Mutating an antibody Fv against an Arm DNA-binding domain

The starting design was an antibody Fv modelled against an Arm DNA-binding domain-containing protein from Gammaproteobacteria, where it sat across a helix and the neighbouring strands. All structures here were predicted, and each verdict on binding came from a computed assessment of the interface, with nothing measured.

Target sequence: MALSDTKLRGLYGKPYSGPAEITEGDGLSVRITPAGTITFQYRYRWNGKPVRLTVGRYPSTSLKYARVIVGEMRALYM

Starting design: VH: EVKLLESGPGLVQPSQTLSLTCTVSGFSLTIYVDSWVRQPPGKGLEWIAAITFFGKKLYNSALKSRLSINRDTSKSQVFLKMNSLQTEDTAIYFCTRLEIPQFRFYWGPGTMVTVSS VL: DIQMTQSPPSLSASLGDKVTITCQASQDISIVLAWYQQKPGKAPRQLIRYASVLMLGTPSRFSGSGSGRDFSFSISNVASEDIASYYCLQTRKGFTFGAGTKLEIK

Co-folded model of the target and the binder:
């Protein structure tokens, strides 16, 4: 797992120069802006093309809830 | 705001096919699932069928052989067909929309279906 | 399909009591469970999402807890407006309602 609550807390709201996207697996990823805005996304394929859907924003959406929500979305997809 | 309205035949005879339409007004900005739920008079809620944002169809396994759910996204309508009606199919039929990630349901007011000779 | 076993089927309480309703899932559903209130002749009203999170407008005397297979719903300080039937709903894999609990006030 590339994500942890501790890692996200350390990145949130701070200048960020790392990769714009960090993936965890099973379609869950985060997108991080240079300003430290963190958005959870579900990534899947539709008509052969990748699609990203917003799950929520950290910290109002916790990593725990993001994992649950992506699990729900994946179940509706597969 | 999302609003749902069911329409159906009211009174039908046994062995006939039930056709229900749910008309959705408003927009969902997120993934959603549209479902049919029924409630026989004085009894509990029973989920029947759903169609997901991605087009996947889900059915209550006890009823599956008699059910078909479809939609017309251009008209914002969801359809339920139920074959071989019996008197125990008498119920109020609701349509619902679940929005994810909010985990929020919208409900129509329901439509009464009576299966009687 | 996932089975949801809800108990008790009915409850009789005095005003001010605390009551508890349980739901047990036949398999792990994480926290993907809602609680509903339904008054006669009305569509169900969602009270709780994700097992424990109150919907906007749900009074704080309502609460939910649990994860996995075992879930509880409680009403503290039961009031006359709480007369209703209550249902759990799992949506982790398909959709399954519990059989319901009818709450009456003595």
């Amino acid at each position: 797992m590339a994500l942890s609550d501790t890692k996200l807390r350390g990145l949130y709201g701070k200048p960020y120069s790392g990769p714009a996207e960090i993936t965890e697996g099973d379609g869950l990823s985060v997108r991080i802006t240079p300003a430290g805005t963190i958005t959870f996304q579900y990534r899947y394929r539709w008509n052969g093309k990748p699609v990203r859907l917003t799950v929520g924003r950290y910290p109002s959406t916790s990593l725990k809830y993001a994992r649950v929500i992506v699990g729900e979305m994946r179940a509706l997809y597969m | 705001e999302v609003k749902l309205l069911e329409s159906g035949p009211g009174l039908v005879q046994p062995s006939q096919t039930l056709s229900l339409t749910c008309t959705v007004s408003g927009f969902s900005l997120t993934i959603y699932v549209d479902s049919w739920v029924r409630q026989p008079p004085g009894k509990g809620l029973e989920w029947i069928a759903a169609i997901t944002f991605f087009g996947k169809k889900l059915y209550n396994s006890a009823l599956k052989s008699r059910l078909s759910i479809n939609r017309d996204t251009s008209k914002s309508q969801v359809f339920l067909k139920m074959n071989s009606l019996q008197t125990e199919d008498t119920a109020i039929y609701f349509c619902t929309r679940l929005e994810i990630p909010q985990f929020r349901f919208y409900w129509g007011p329901g439509t009464m279906v009576t299966v009687s000779s | 399909d996932i089975q949801m076993t809800q108990s008790p089927p009915s409850l009789s309480a005095s005003l001010g009591d605390k009551v508890t309703i349980t739901c047990q899932a036949s398999q792990d559903i994480s926290i993907v469970l809602a609680w509903y209130q339904q008054k006669p002749g009305k569509a169900p009203r969602q009270l709780i999402r994700y097992a424990s999170v109150l919907m906007l407008g749900t009074p704080s005397r309502f609460s939910g807890s649990g994860s996995g297979r075992d879930f509880s719903f409680s009403i503290s300080n039961v009031a006359s407006e709480d007369i209703a039937s209550y249902y759990c709903l799992q949506t982790r894999k398909g959709f399954t309602f519990g059989a319901g609990t009818k709450l009456e006030i003595k």

Residues are numbered sequentially along each chain. Heavy-chain Ile31, Phe54, Ile100 and Pro101 covered a largely hydrophobic target surface that included Tyr44, Trp46, Leu53 and Val55 on the strands and Ile69, Met73, Leu76 and Tyr77 on the helix. Light-chain Ile31, Val32 and Tyr50 lay along that helix, among Tyr65, Val68 and Glu72. Each candidate was made from the best design so far, called the parent, and compared with it.

The first candidate combined heavy-chain Pro101 to Thr with light-chain Val32 to Ala and Gly94 to Leu, and predicted affinity decreased. Pro101, in CDR-H3, had rested against target Val55 and Ile69, whereas Thr only grazed that area. Ala32 scarcely reached target Glu72, and Leu94 made no lasting contact. Heavy-chain Thr52 and Lys56 also lost their hydrogen bonds to the target backbone.

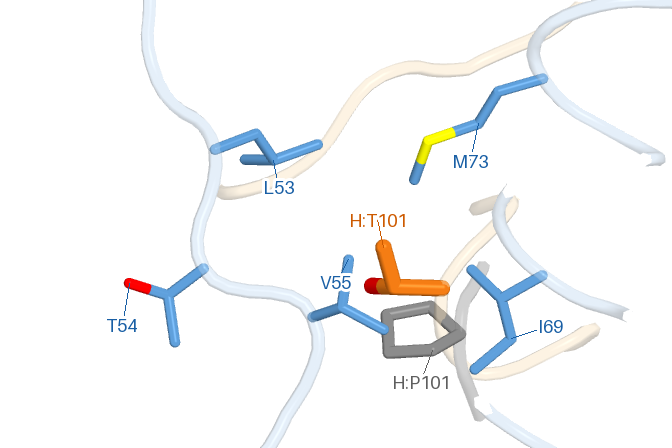
Heavy-chain Pro101 to Thr near Val55 and Ile69, with the old side chain gray, the new one orange and target residues blue. These views use one predicted model apiece and draw its polar contacts as dashes; the text goes by what most predictions agree on, which may be fewer bonds.

Heavy-chain Pro101 to Thr alone was computed to be unfavorable. Thr kept target Val55 and exchanged Ile69 for Met73, while heavy-chain Ile100 shifted from Glu72 to Leu76 and light-chain Tyr50 lost its hydrogen bond to Glu72. Removing the rigid proline may have let the loop settle differently.

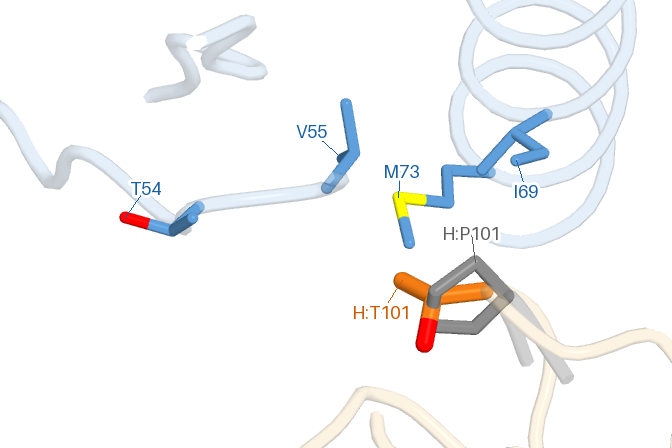
Heavy-chain Pro101 to Thr beside target Val55, Ile69 and Met73.

Pairing heavy-chain Phe53 to Trp with light-chain Val32 to Ala was predicted to be strongly deleterious. In the parent, Phe53 had brushed target Tyr44 and Val32 had leaned on Glu72. The candidate could not be placed reliably, so no new contacts could explain the result.

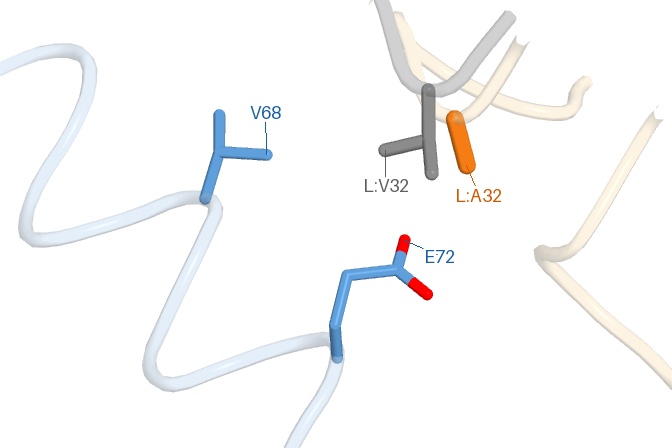
Light-chain Val32 to Ala with target Val68 and Glu72.

With light-chain Val32 to Ala by itself, predicted affinity was lower. The shorter CDR-L1 side chain hardly met target Glu72, and heavy-chain Ile100 and light-chain Tyr50 no longer lay against that residue either. In this parent, valine apparently helped seat the loops around the glutamate.

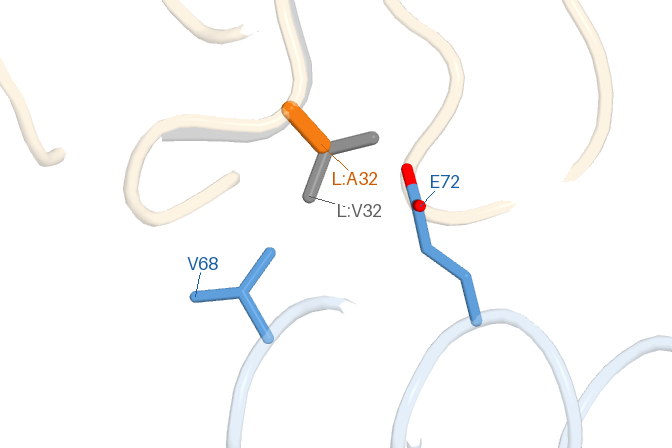
Light-chain Val32 to Ala near target Val68 and Glu72.

Heavy-chain Phe54 to Tyr, together with light-chain Val32 to Ala and Arg92 to Leu, was computed to be unfavorable. Phe54 had nestled among target Tyr44, Trp46, Leu76 and Tyr77, and the more polar Tyr kept only Tyr44 and Tyr77. Leu92, like Arg, just skimmed Ala75. Light-chain Thr91 gained a hydrogen bond to Glu72, but Ala32 and heavy-chain Ile100 drew away from it.

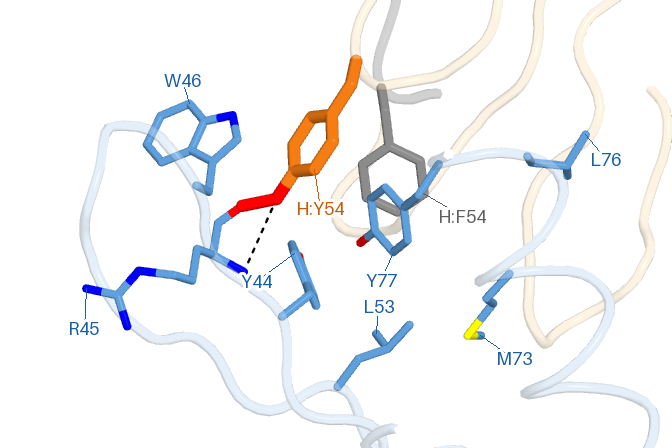
Heavy-chain Phe54 to Tyr among target Tyr44, Trp46, Leu76 and Tyr77.

The next candidate carried heavy-chain Thr52 to Val, Phe53 to Trp and Pro101 to Thr, and predicted affinity increased. Trp53, in CDR-H2, hydrogen-bonded to target Tyr44 and lay over Leu53 and Met73, a plausible gain from a larger ring bearing an NH group. Val52 stayed against Leu76 but could not keep threonine's hydrogen bond to its backbone, which heavy-chain Lys56 now engaged. Thr101 retained Val55 and Ile69. Although no single mutation could be credited, all three passed into the new parent.

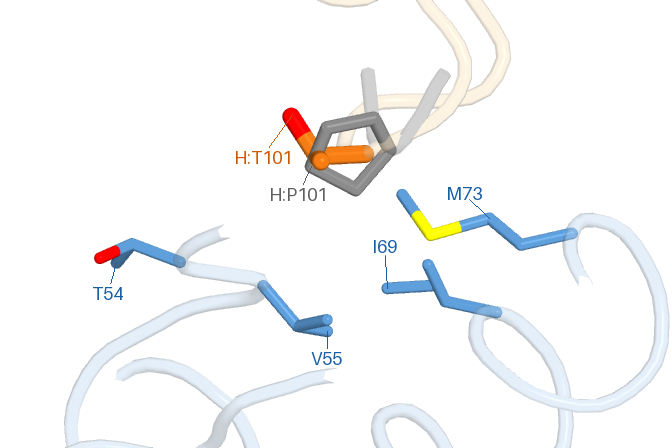
Heavy-chain Pro101 to Thr facing target Val55 and Ile69.

Heavy-chain Trp53 to Arg, Lys56 to Glu and Ile100 to Phe sharply decreased predicted affinity. No dependable complex emerged. Arg would have brought charge to the hydrophobic patch under Trp53, Glu could not donate Lys56's hydrogen bonds to the backbone of target Leu76 and Met78, and Phe added bulk beside Met73. Any of these could have contributed.

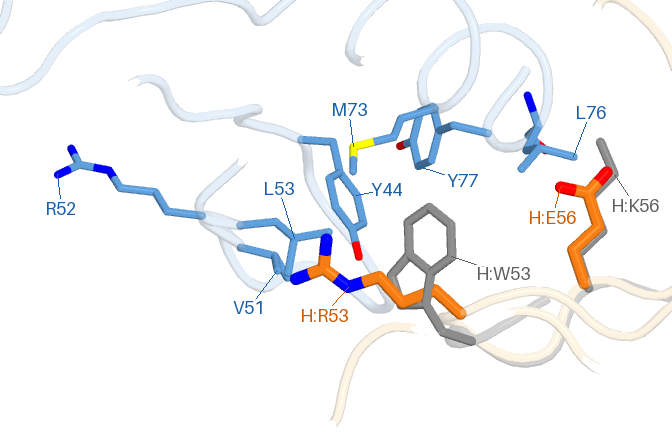
Heavy-chain Trp53 to Arg and Lys56 to Glu near target Tyr44, Leu53 and Leu76, with the candidate laid onto the parent's pose.

Predicted affinity was much lower for heavy-chain Trp53 to Leu and Ile100 to Tyr with light-chain Ser30 to Tyr. Again the binding mode was uncertain. Leu could not supply the hydrogen bond to target Tyr44, while the tyrosines put large rings where Ile100 had met Met73 and Ser30 had grazed Val68.

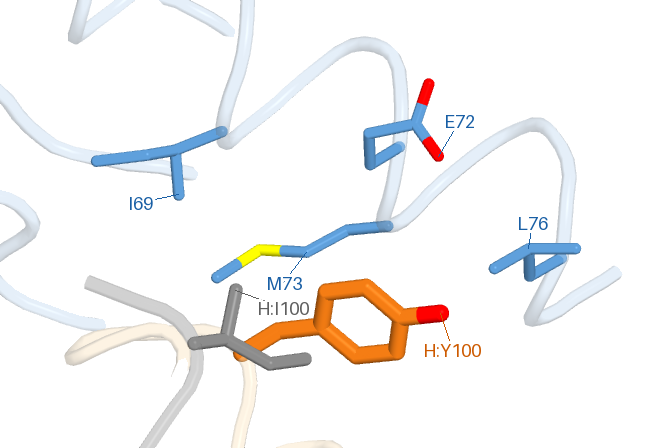
Heavy-chain Ile100 to Tyr near target Glu72, Met73 and Leu76.

Heavy-chain Phe54 to Trp plus light-chain Thr91 to Arg was predicted to be strongly deleterious. Locally both looked attractive: Trp54 kept target Trp46 and Tyr77 and hydrogen-bonded to the backbone of Leu76 and Tyr77, while Arg91 formed a salt bridge with Glu72. However, Phe54's backbone hydrogen bond to Trp46 was gone, and heavy-chain Trp53, Lys56 and Thr101 lost their holds on Leu53, Leu76 and Val55, respectively. The larger side chains may have won their contacts by displacing the rest of the interface.

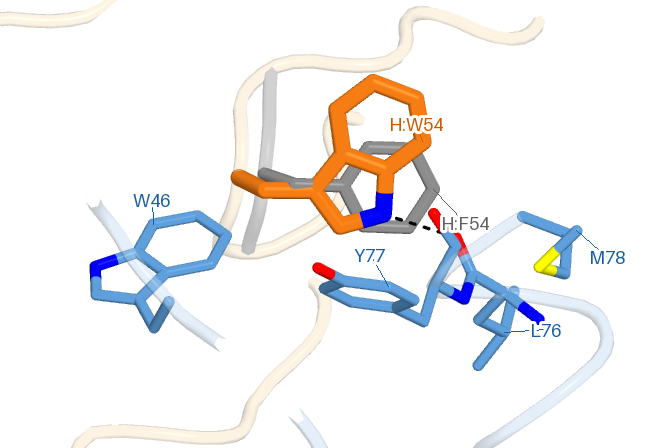
Heavy-chain Phe54 to Trp by target Trp46, Leu76 and Tyr77, with the parent laid onto the new pose.

Heavy-chain Val33 to Trp and Thr101 to Met were together computed to be highly unfavorable. Val33 had lightly touched target Leu76, and Thr101 had fitted against Val55 and Ile69. Both replacements were larger, so crowding was possible, but the prediction gave no trustworthy arrangement in which to check.

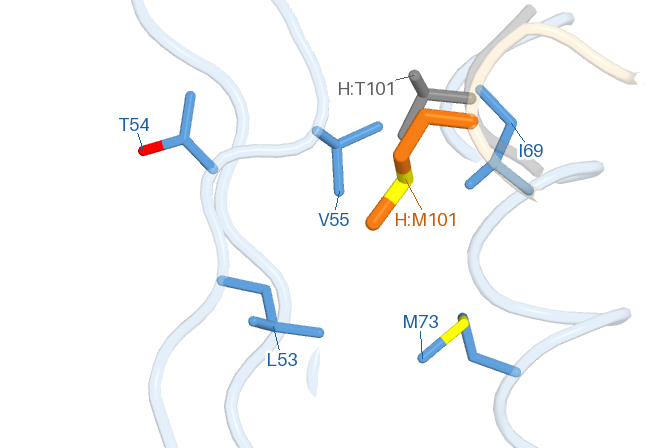
Heavy-chain Thr101 to Met near target Val55, Ile69 and Met73.

Heavy-chain Leu98 to His was predicted to be beneficial. Neither residue made steady contact with the target, so the contacts did not explain the gain, though an indirect effect on CDR-H3 was conceivable. His98 was carried forward.

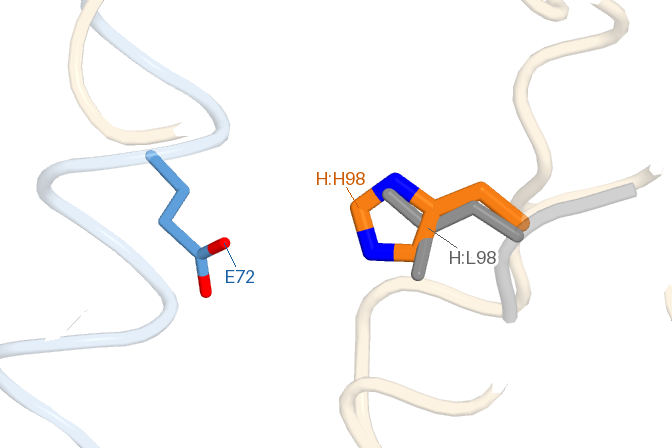
Heavy-chain Leu98 to His, shown with target Glu72.

Heavy-chain Leu29 to Pro with light-chain Val32 to Ala and Lys93 to Arg was predicted to be neutral. Position 29 stayed clear of the target, Ala32 gave up Glu72 for a faint touch on Val68, and Arg93 just reached Ala75. Heavy-chain His98 gained a hydrogen bond to Glu72 and light-chain Arg92 settled against Gly71, perhaps offsetting the loss. The parent was kept.

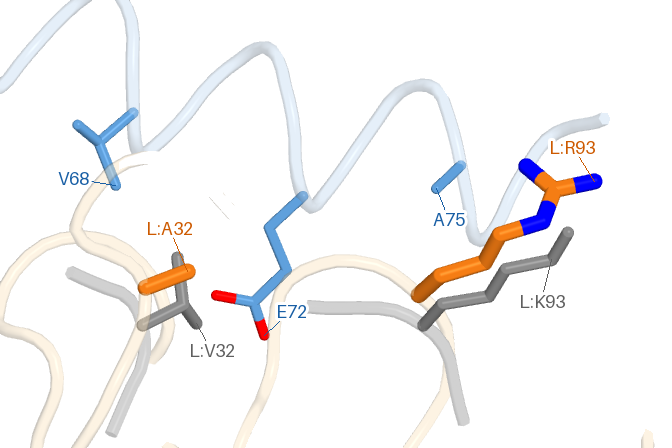
Light-chain Val32 to Ala and Lys93 to Arg near target Val68, Glu72 and Ala75.

With light-chain Val32 to Phe, predicted affinity decreased steeply. The ring added target Gly71 to the existing Glu72 contact, but light-chain Ile31 lost Tyr65 and light-chain Arg92 lost a hydrogen bond to the Gly71 backbone. A bulky residue here probably pushed its neighbours off the helix.

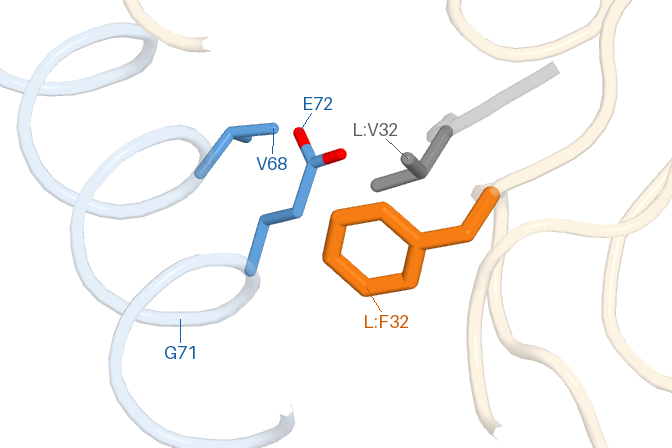
Light-chain Val32 to Phe beside target Val68, Gly71 and Glu72.

Heavy-chain Thr101 to Val with light-chain Thr91 to Ser gave lower predicted affinity. Val101 met target Val55 as Thr had, and Ser91 remained at the fringe of Glu72. These nearly unchanged contacts left the decrease unexplained.

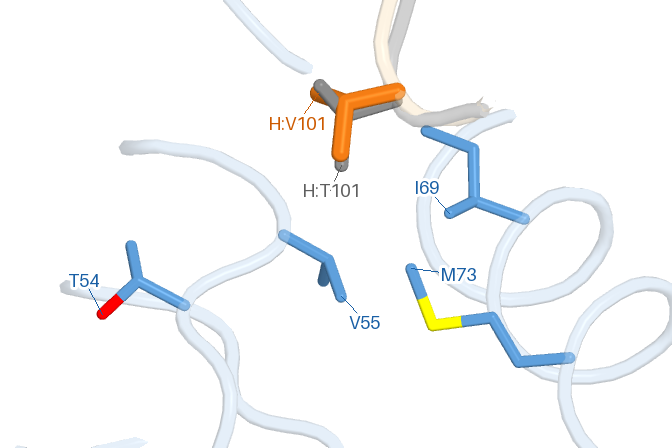
Heavy-chain Thr101 to Val near target Val55 and Ile69.

Light-chain Val32 to Ala with Phe95 to Tyr was computed to be favorable, and both were kept. This time Ala32 stayed against target Glu72, and light-chain Arg92 came to rest on Gly71. Tyr95, like Phe, had no stable target contact. Since Ala32 alone had been unfavorable in the starting design, its effect seemed to depend on its surroundings, and the pair shared the credit.

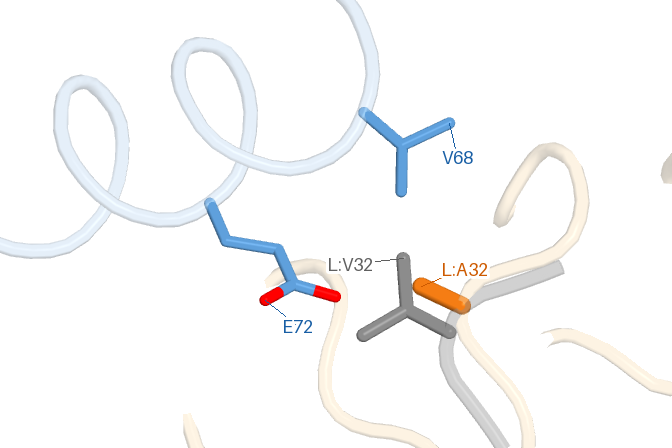
Light-chain Val32 to Ala next to target Val68 and Glu72.

That candidate was the best overall, with a confidently modelled interface and much higher predicted affinity than the start. It carried heavy-chain Val52, Trp53, His98 and Thr101, and light-chain Ala32 and Tyr95.

Final design: VH: EVKLLESGPGLVQPSQTLSLTCTVSGFSLTIYVDSWVRQPPGKGLEWIAAIVWFGKKLYNSALKSRLSINRDTSKSQVFLKMNSLQTEDTAIYFCTRHEITQFRFYWGPGTMVTVSS VL: DIQMTQSPPSLSASLGDKVTITCQASQDISIALAWYQQKPGKAPRQLIRYASVLMLGTPSRFSGSGSGRDFSFSISNVASEDIASYYCLQTRKGYTFGAGTKLEIK

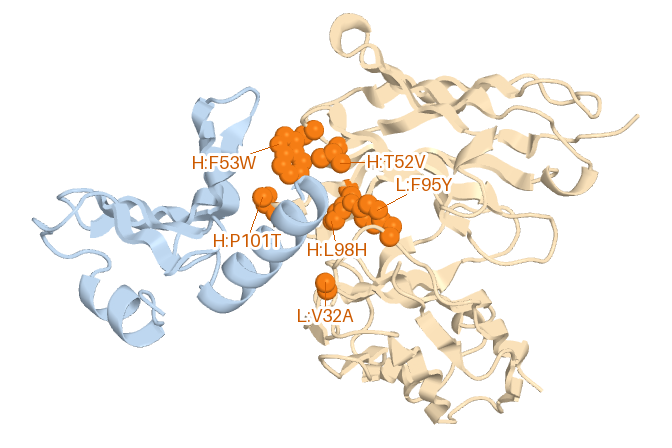
The whole final complex, with the target pale blue, the binder pale orange and side chains that differ from the start as orange spheres.

Against this target, the predictions favored hydrophobic coverage of the strands and helix, supported by well-placed hydrogen bonds. On the heavy chain, that meant Trp53 bonding to target Tyr44 and covering Leu53 and Met73, Phe54 against Trp46 and Tyr77, and aliphatic Ile31, Val52 and Ile100 over Leu53, Met73 and Leu76. Lys56 served as a donor to the backbone at the helix end, and compact Thr101 met Val55. On the light chain, they favored Ile31 and Tyr50 on target Tyr65 and Val68, a small residue at 32 and a hydrogen-bonding Thr91 by Glu72, and Arg92 against Gly71.

The predictions argued against a large ring at light-chain 32. They also disfavored candidates that replaced heavy-chain Trp53 or Phe54, or enlarged heavy-chain 33, 100 or 101 or light-chain 91, though those changes came only in combinations. New contacts, even a salt bridge, did not raise predicted affinity when the surrounding interface loosened.